Antibody Fv design review: a Caudoviricetes AAA domain protein

The target was an ATPase dynein-related AAA domain-containing protein from unclassified Caudoviricetes.

Target sequence: MKEKILIIGRPGTGKTDLANVLAELMNYNLVEEVPSAQWLFVNAKPRTVYVSNSITRAEATVYLKDFTVIAVSNL

Starting Fv, numbered sequentially along each chain: VH: QVQLVQSGAEVKKPGSSVKVSCKASGGSLIYYIIHWVRQAPGQGLEWIGRIFPAFDIINYNQKFKGRATITADKSTSTAYMELSSLRSEDTAVYYCARREVTHRGLREYWGQGTLVTVSS VL: QIQLTQSPSSLSASVGDRVTITCSASSSDNRLYWYQQKPGKAPKAWIYYINRLHSGVPSRFSGSGSGTDYTLTISSLQPEDFATYYCQQLYDPPPTFGGGTKVEIK

Predicted starting complex, target first:
Amino acid sequence: MKEKILIIGRPGTGKTDLANVLAELMNYNLVEEVPSAQWLFVNAKPRTVYVSNSITRAEATVYLKDFTVIAVSNL
Amino acid sequence: QVQLVQSGAEVKKPGSSVKVSCKASGGSLIYYIIHWVRQAPGQGLEWIGRIFPAFDIINYNQKFKGRATITADKSTSTAYMELSSLRSEDTAVYYCARREVTHRGLREYWGQGTLVTVSS
Amino acid sequence: QIQLTQSPSSLSASVGDRVTITCSASSSDNRLYWYQQKPGKAPKAWIYYINRLHSGVPSRFSGSGSGTDYTLTISSLQPEDFATYYCQQLYDPPPTFGGGTKVEIK
């Protein structure tokens, strides 16, 4: 696991509950509803789990190379 | 519906070890945590440790680090907690609990408990 | 390590009463859980993330709180609600439980 984690997926996939569990287990901060991959590139902090309904894996590949990216389809 | 079945009660001598099993029936989810909690007679709940198998995250209560070992066998859906160097104050009911992450929220199931008695 | 203080340690109430149990933490965060345990039985997960009811928990139960102070409320106590209730924090390792609140029916 890297110092910055991004969980992506459509609404209703269970990604928020997965994010809460990971933040708990790793003692990381949790930030929901991030606006864009560009925003994360500028503003992300270490030891933080981020959640997005809208960021794609392709965008994360371009902007967020130092993140662990977890894509959730349906839990 | 997930059911957790624990191994049977054990009577142990001081200085020995015990290994408690916790087998899940059902549960097709890959994101779940197994917690281990104990309760001494007439006492409250005490957290021992946990495992999150999907990411190989294992955490122990520092009180038990060095004596407790938590493992999981994904192929048999069975988790284990081993406690070594047993003392009389380790006499307790030992519980496993499985917290599943689902698209509808968290679900949590508890085993029936395993009484471990440590006596000379 | 975070200390959780539950109060009261026990209470007696009549069927139909509103019951409030408190859990005070030595530091603040929002990862607070509640469990119900009946004598001779395993605990049951009851409330997670402060105010979300687990499946099967009656709607007369609610959770609230923020910072260091949290409550579990039963709006109209029923005979099946007599049990010991534990809070648990998962803010800082290790997770810790409160000492429990025993709810007895008069």
């Amino acid at each position: 696991m890297k110092e910055k984690i991004l969980i992506i997926g459509r609404p209703g996939t269970g990604k928020t509950d997965l994010a809460n569990v990971l933040a708990e287990l790793m003692n990381y901060n949790l930030v929901e509803e991030v606006p864009s991959a560009q925003w994360l590139f500028v503003n992300a902090k270490p030891r933080t789990v981020y959640v997005s309904n809208s960021i794609t894996r392709a965008e994360a590949t371009v902007y967020l190379k130092d993140f662990t990216v977890i894509a959730v389809s349906n839990l | 519906q997930v059911q957790l079945v624990q191994s049977g009660a054990e009577v142990k001598k001081p200085g020995s070890s015990v290994k408690v099993s916790c087998k899940a029936s059902g549960g097709s989810l890959i994101y779940y945590i197994i917690h281990w909690v104990r309760q001494a007679p007439g006492q409250g709940l005490e957290w021992i440790g946990r495992i999150f198998p999907a990411f190989d995250i294992i955490n122990y209560n520092q009180k038990f680090k060095g004596r407790a070992t938590i493992t999981a066998d994904k192929s048999t859906s069975t988790a284990y907690m081993e406690l070594s160097s047993l003392r009389s104050e380790d006499t307790a009911v030992y519980y496993c609990a499985r917290r599943e992450v689902t698209h509808r929220g968290l679900r949590e199931y508890w085993g029936q408990g395993t009484l471990v008695t440590v006596s000379s | 390590q975070i200390q959780l203080t539950q109060s009261p340690s026990s209470l007696s109430a009549s069927v139909g009463d509103r019951v409030t149990i408190t859990c005070s933490a030595s530091s603040s965060d929002n990862r607070l859980y509640w469990y119900q345990q009946k004598p001779g039985k395993a605990p049951k997960a009851w409330i997670y993330y402060i105010n979300r009811l687990h499946s099967g928990v009656p709607s007369r139960f609610s959770g609230s709180g923020s910072g260091t102070d949290y409550t579990l409320t039963i709006s109209s106590l029923q005979p099946e609600d007599f049990a010991t209730y534990y809070c648990q924090q998962l803010y800082d390792p290790p997770p810790t439980f409160g000492g429990g609140t025993k709810v007895e029916i008069k």

Every structure and effect on binding described here was computed, not measured.

1. The first candidate carried heavy p.Val101Ile in CDR-H3, where the valine had rested against target Asp17, Leu18, Val21 and Leu75. It scored above the starting design and became the reference, the design on which further replacements were made. The isoleucine kept Asp17, Leu18 and Val21 but let go of Leu75, while heavy Phe52 gained a contact with target Leu18. The extra carbon probably filled the space over this largely hydrophobic helix face more completely.

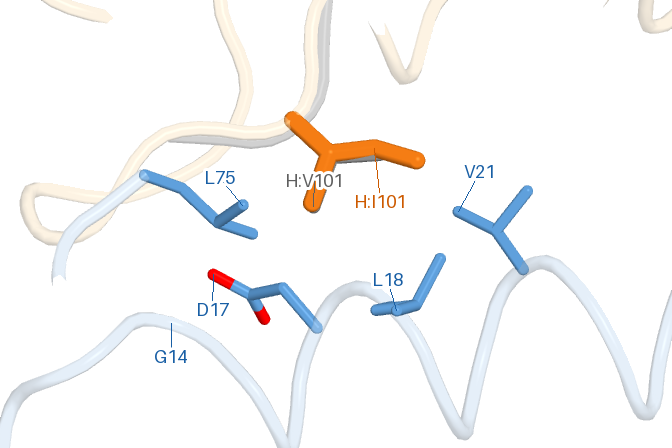
Heavy p.Val101Ile, with the old side chain in gray, the new one in orange, and target Gly14, Asp17, Leu18, Val21 and Leu75 in blue. These views use one predicted model apiece and draw its polar contacts as dashes; a bond that most other predictions lack is treated as absent in the text.

2. Heavy p.Gly105Ser added a small polar side chain to a CDR-H3 position that had only grazed target Asp17. This candidate scored below the reference and was dropped. The serine found no stable partner, and the pose shifted. Heavy Ile33 traded target Val21 for Met26, and heavy Arg50 gave up its salt bridge to Glu24 and its contact with Leu25, instead touching Met26 and hydrogen bonding to its backbone. Those exchanges may have been unfavorable, though why serine prompted them was unclear.

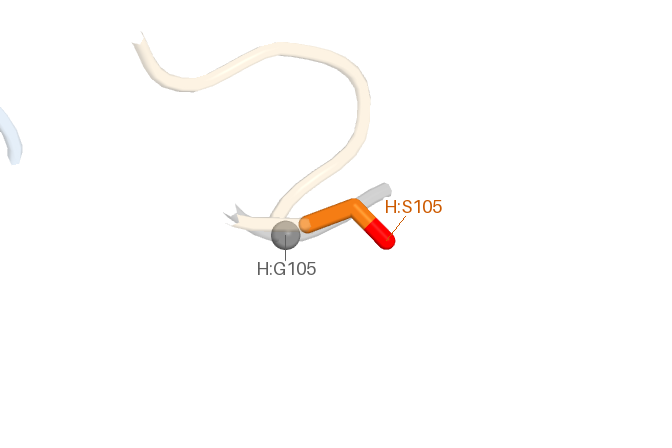
Heavy p.Gly105Ser, with the old binder superimposed on the new pose.

3. In CDR-H1, heavy p.Leu29Ser replaced a leucine that had made glancing contact with target Leu75. The result was about level with the reference, so the leucine stayed. Serine made no lasting contact with the target, and the large hydrophobic side chain had apparently contributed little to predicted binding.

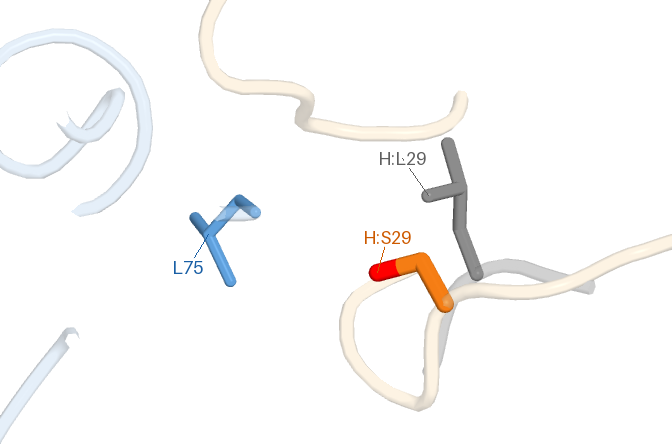
Heavy p.Leu29Ser beside target Leu75.

4. Heavy p.Phe52Arg changed the CDR-H2 residue whose ring had lain across target Leu18, Val21, Leu22 and Leu25. The candidate scored far below the reference, and phenylalanine was retained. No reliable pose emerged, so the arginine's contacts could not be read. A flexible, charged side chain was probably a poor match for this aliphatic patch, which offered nothing to repay the cost of stripping water from a charge.

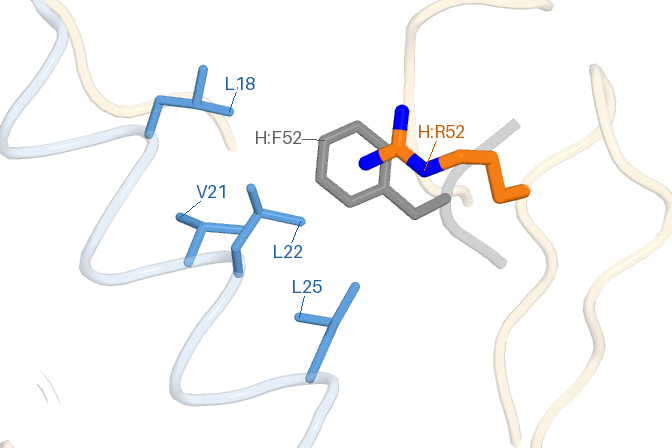
Heavy p.Phe52Arg laid onto the earlier design's pose, with target Leu18, Val21, Leu22 and Leu25.

5. Heavy p.Gly105Lys placed a long, positively charged side chain at the CDR-H3 glycine that had brushed target Asp17. It scored about the same as the reference and was not adopted. The Fv took a different pose, in which the lysine held no steady contact with the target. Since lysine was tolerated where serine was not, the position did not seem to require glycine, and the contacts did not explain the difference.

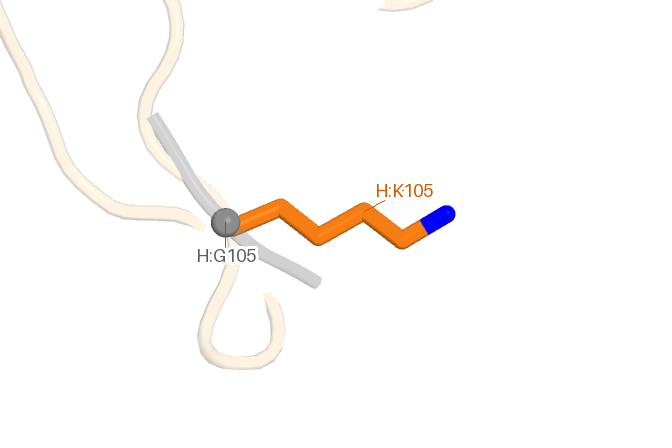
Heavy p.Gly105Lys, with the old binder overlaid on the new pose.

6. With heavy p.Tyr31Glu, an acid replaced the CDR-H1 tyrosine that had leaned on target Leu18 and Leu75. This candidate fell far below the reference and was discarded. The complex could not be modelled with confidence. The likely cause was the loss of a broad aromatic surface, compounded by a negative charge next to two leucines.

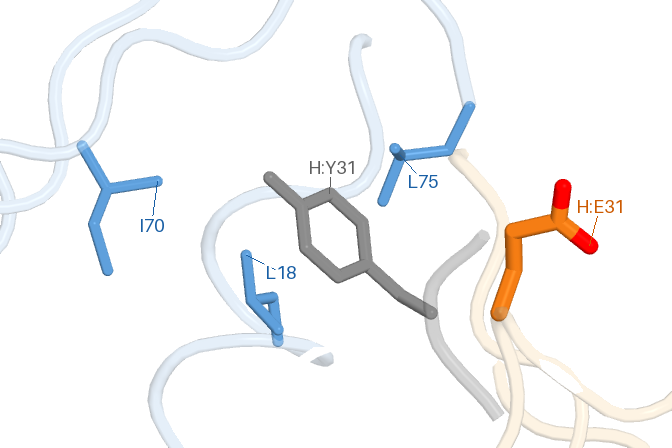
Heavy p.Tyr31Glu laid onto the earlier design's pose, with target Leu18, Ile70 and Leu75.

7. Heavy p.Thr102Met altered a CDR-H3 threonine lying just within reach of target Gly14, Asp17 and Leu75. The reference held, as the candidate scored below it. The pose changed, and methionine settled against no target residue. Threonine's own contacts had been marginal, so its short, beta-branched side chain may have mattered more for shaping the loop between heavy Ile101 and His103, both of which engaged the target.

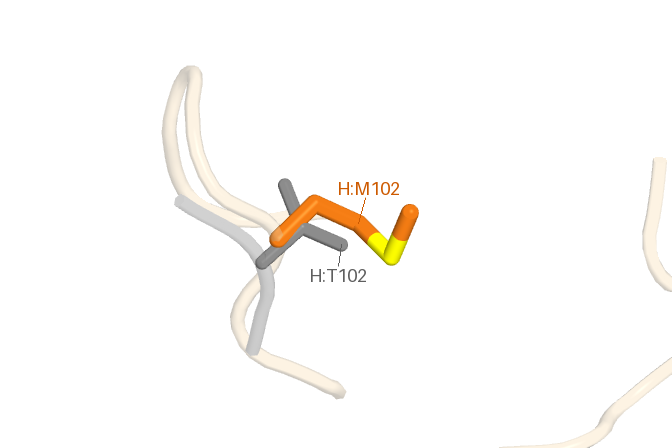
Heavy p.Thr102Met, with the old binder superimposed on the new pose.

8. Heavy p.Phe52Thr put a small, uncharged residue in place of the CDR-H2 ring that had covered target Leu18, Val21, Leu22 and Leu25. It scored far below the reference and was set aside. As with arginine, there was no trustworthy pose. Unwanted charge therefore could not account for both results, and the simpler inference was that this patch needed a large hydrophobic side chain to span it.

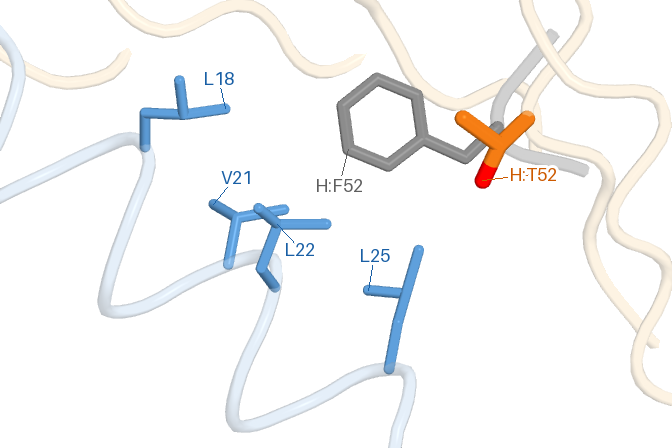
Heavy p.Phe52Thr placed on the earlier design's pose, with target Leu18, Val21, Leu22 and Leu25.

9. Heavy p.Thr102Asn exchanged one polar residue for another at the CDR-H3 position that had skimmed target Gly14, Asp17 and Leu75. The candidate came in below the reference, leaving threonine in place. Asparagine lightly touched Asp17 and Leu75. Farther away, light Arg52 lost its salt bridge to target Asp17, and light Arg31 went from resting against target Glu24 to forming a salt bridge with it. Neither asparagine nor methionine is beta-branched, which fitted the idea that threonine's shape helped position the loop.

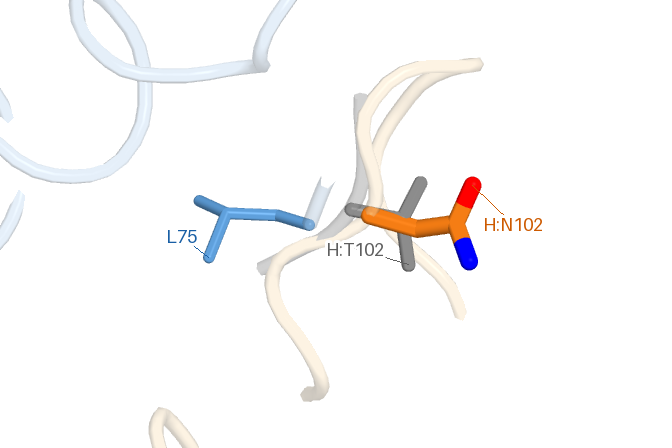
Heavy p.Thr102Asn near target Leu75.

10. In heavy p.Tyr31Val, a small hydrophobic residue took over from the CDR-H1 ring that had contacted target Leu18 and Leu75. This scored below the reference and was not carried forward. Valine still reached Leu75 but no longer met Leu18. The setback was smaller than with glutamate, suggesting that nonpolar character preserved part of the interaction, while tyrosine's reach was needed to bridge both leucines.

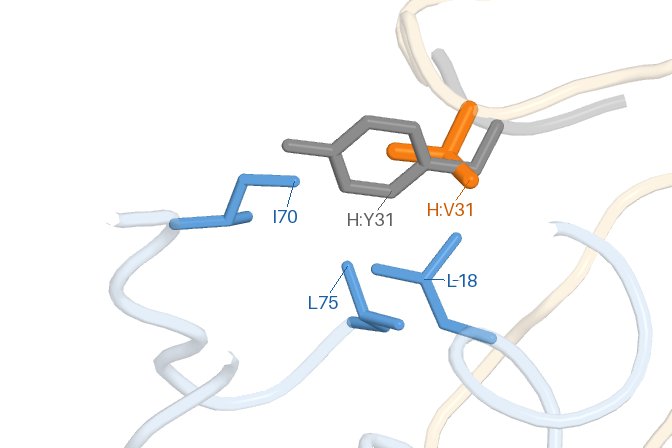
Heavy p.Tyr31Val with target Leu18, Ile70 and Leu75.

11. Light p.Leu90Ala shortened a CDR-L3 leucine that had sat against target Glu24. Scoring above the reference, this candidate took its place, with heavy Ile101 retained. Alanine still touched Glu24, and light Asn30 gained a hydrogen bond to target Asn20. Removing hydrophobic bulk beside a charged residue may have let the light chain settle more comfortably against the polar side of the helix.

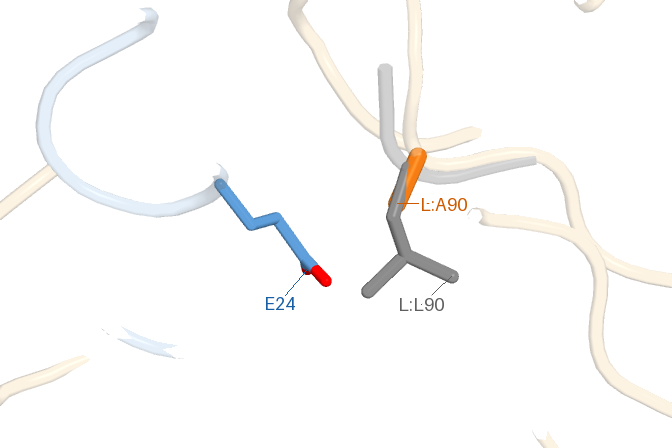
Light p.Leu90Ala next to target Glu24.

12. Heavy p.Ile33Val trimmed one carbon from a CDR-H1 side chain that had touched target Val21 and Leu25. The candidate scored above the reference and succeeded it, keeping both earlier accepted replacements. Valine held on to Leu25 but not Val21, so the contacts alone did not explain the gain. One possibility was reduced crowding around target Val21, which heavy Phe52 and Ile101 already covered.

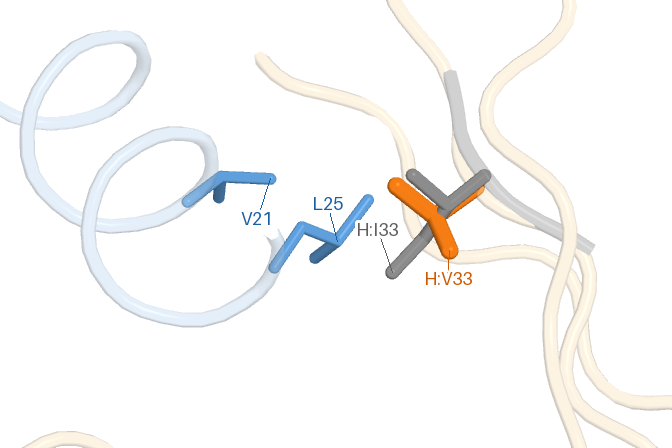
Heavy p.Ile33Val with target Val21 and Leu25.

13. Light p.Arg31Met removed the charge from a CDR-L1 residue that, in the reference, had lain along target Glu24 and hydrogen bonded to the backbone of Tyr28. It scored far below the reference, so arginine stayed. Methionine preserved the Glu24 contact, but its side chain could not donate the hydrogen bond. The bonds from heavy Asn59 to the target Leu25 backbone and from light Asn30 to target Asn20 also disappeared. Arginine's charged tip probably anchored an arrangement that involved both chains.

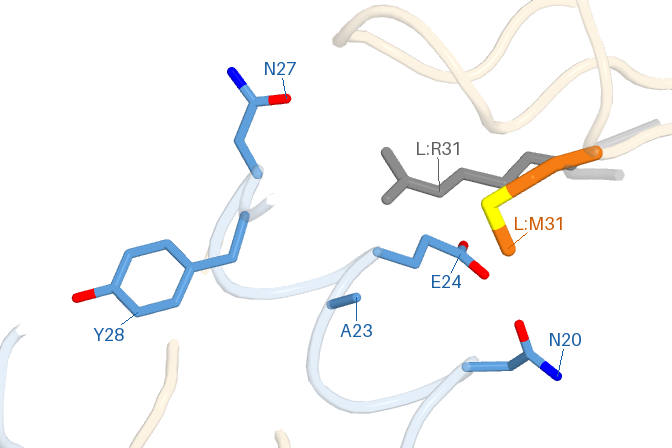
Light p.Arg31Met among target Asn20, Ala23, Glu24, Asn27 and Tyr28.

14. Light p.Asn30Gly took away the CDR-L1 side chain that had hydrogen bonded to target Asn20. The candidate scored on a par with the reference, which remained unchanged. Glycine made no persistent contact. The bond was apparently worth little, perhaps because water could replace it, and so it was unlikely to explain either the gain in candidate 11 or the drop in candidate 13.

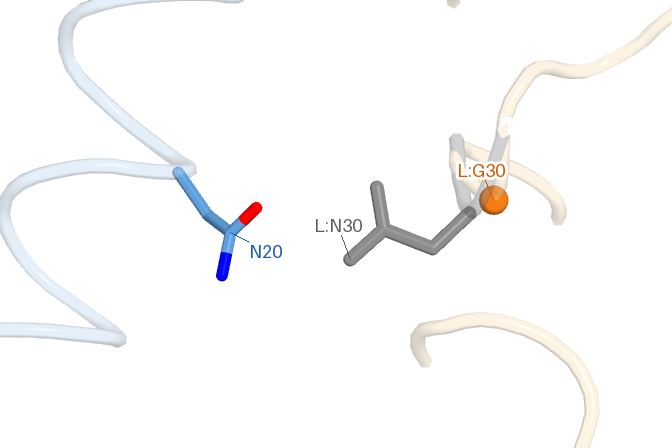
Light p.Asn30Gly beside target Asn20.

15. In CDR-L3, light p.Tyr91Lys replaced a tyrosine that had been in faint contact with target Asn27. Neither clearly above nor below the reference, it was not taken up. Lysine touched Asn27 just as lightly, suggesting that the position was too peripheral for the choice between ring and charge to matter.

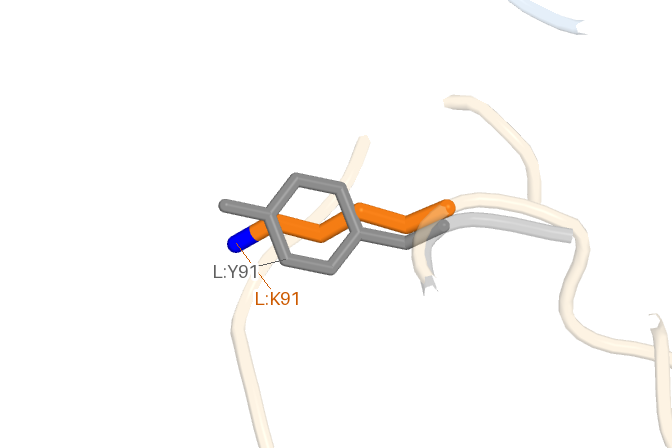
Close-up of light p.Tyr91Lys.

The best design overall was candidate 12, which combined heavy p.Ile33Val/p.Val101Ile with light p.Leu90Ala. It scored far above the starting design, and its interface was predicted with confidence.

Final Fv: VH: QVQLVQSGAEVKKPGSSVKVSCKASGGSLIYYVIHWVRQAPGQGLEWIGRIFPAFDIINYNQKFKGRATITADKSTSTAYMELSSLRSEDTAVYYCARREITHRGLREYWGQGTLVTVSS VL: QIQLTQSPSSLSASVGDRVTITCSASSSDNRLYWYQQKPGKAPKAWIYYINRLHSGVPSRFSGSGSGTDYTLTISSLQPEDFATYYCQQAYDPPPTFGGGTKVEIK

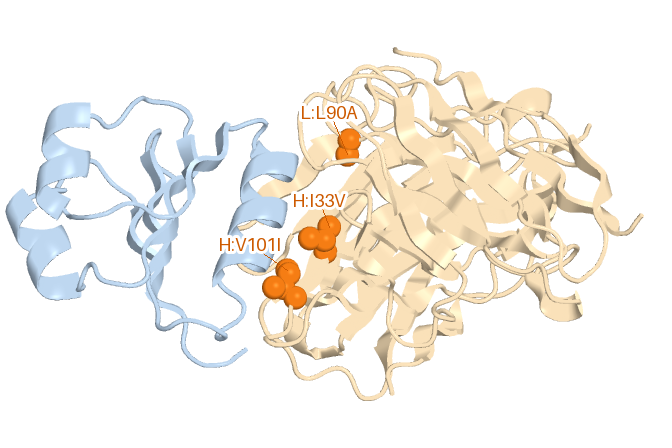
The final complex, with the target in pale blue, the binder in pale orange, and heavy p.Ile33Val/p.Val101Ile and light p.Leu90Ala as orange spheres.

The predictions favored a binder that covered the hydrophobic helix face formed by target Leu18, Val21, Leu22 and Leu25. Aromatic rings were preferred at heavy Phe52, spanning that face, and at heavy Tyr31, bridging target Leu18 and Leu75. Around them, the gains came from adjusting aliphatic size: a larger isoleucine at heavy 101, a smaller valine at heavy 33 and an alanine at light 90. Heavy Phe55 and Ile57 extended the nonpolar cover, though neither was varied.

On the polar side, the predictions favored arginine at light 31, able both to lie along target Glu24 and to hydrogen bond to the Tyr28 backbone. The modelled interface also held salt bridges from heavy Arg50 to target Glu24 and from light Arg52 to target Asp17, plus hydrogen bonds from heavy His103 to the target Leu75 backbone, none tested directly. Heavy 29, light 30 and light 91 each tolerated the one replacement tried. The changes to avoid, by these predictions, were charged or small residues at heavy 31 and 52, loss of the arginine at light 31, and CDR-H3 replacements such as methionine or asparagine at heavy 102 and serine at heavy 105, where sparse contact with the target did not mean freedom to change.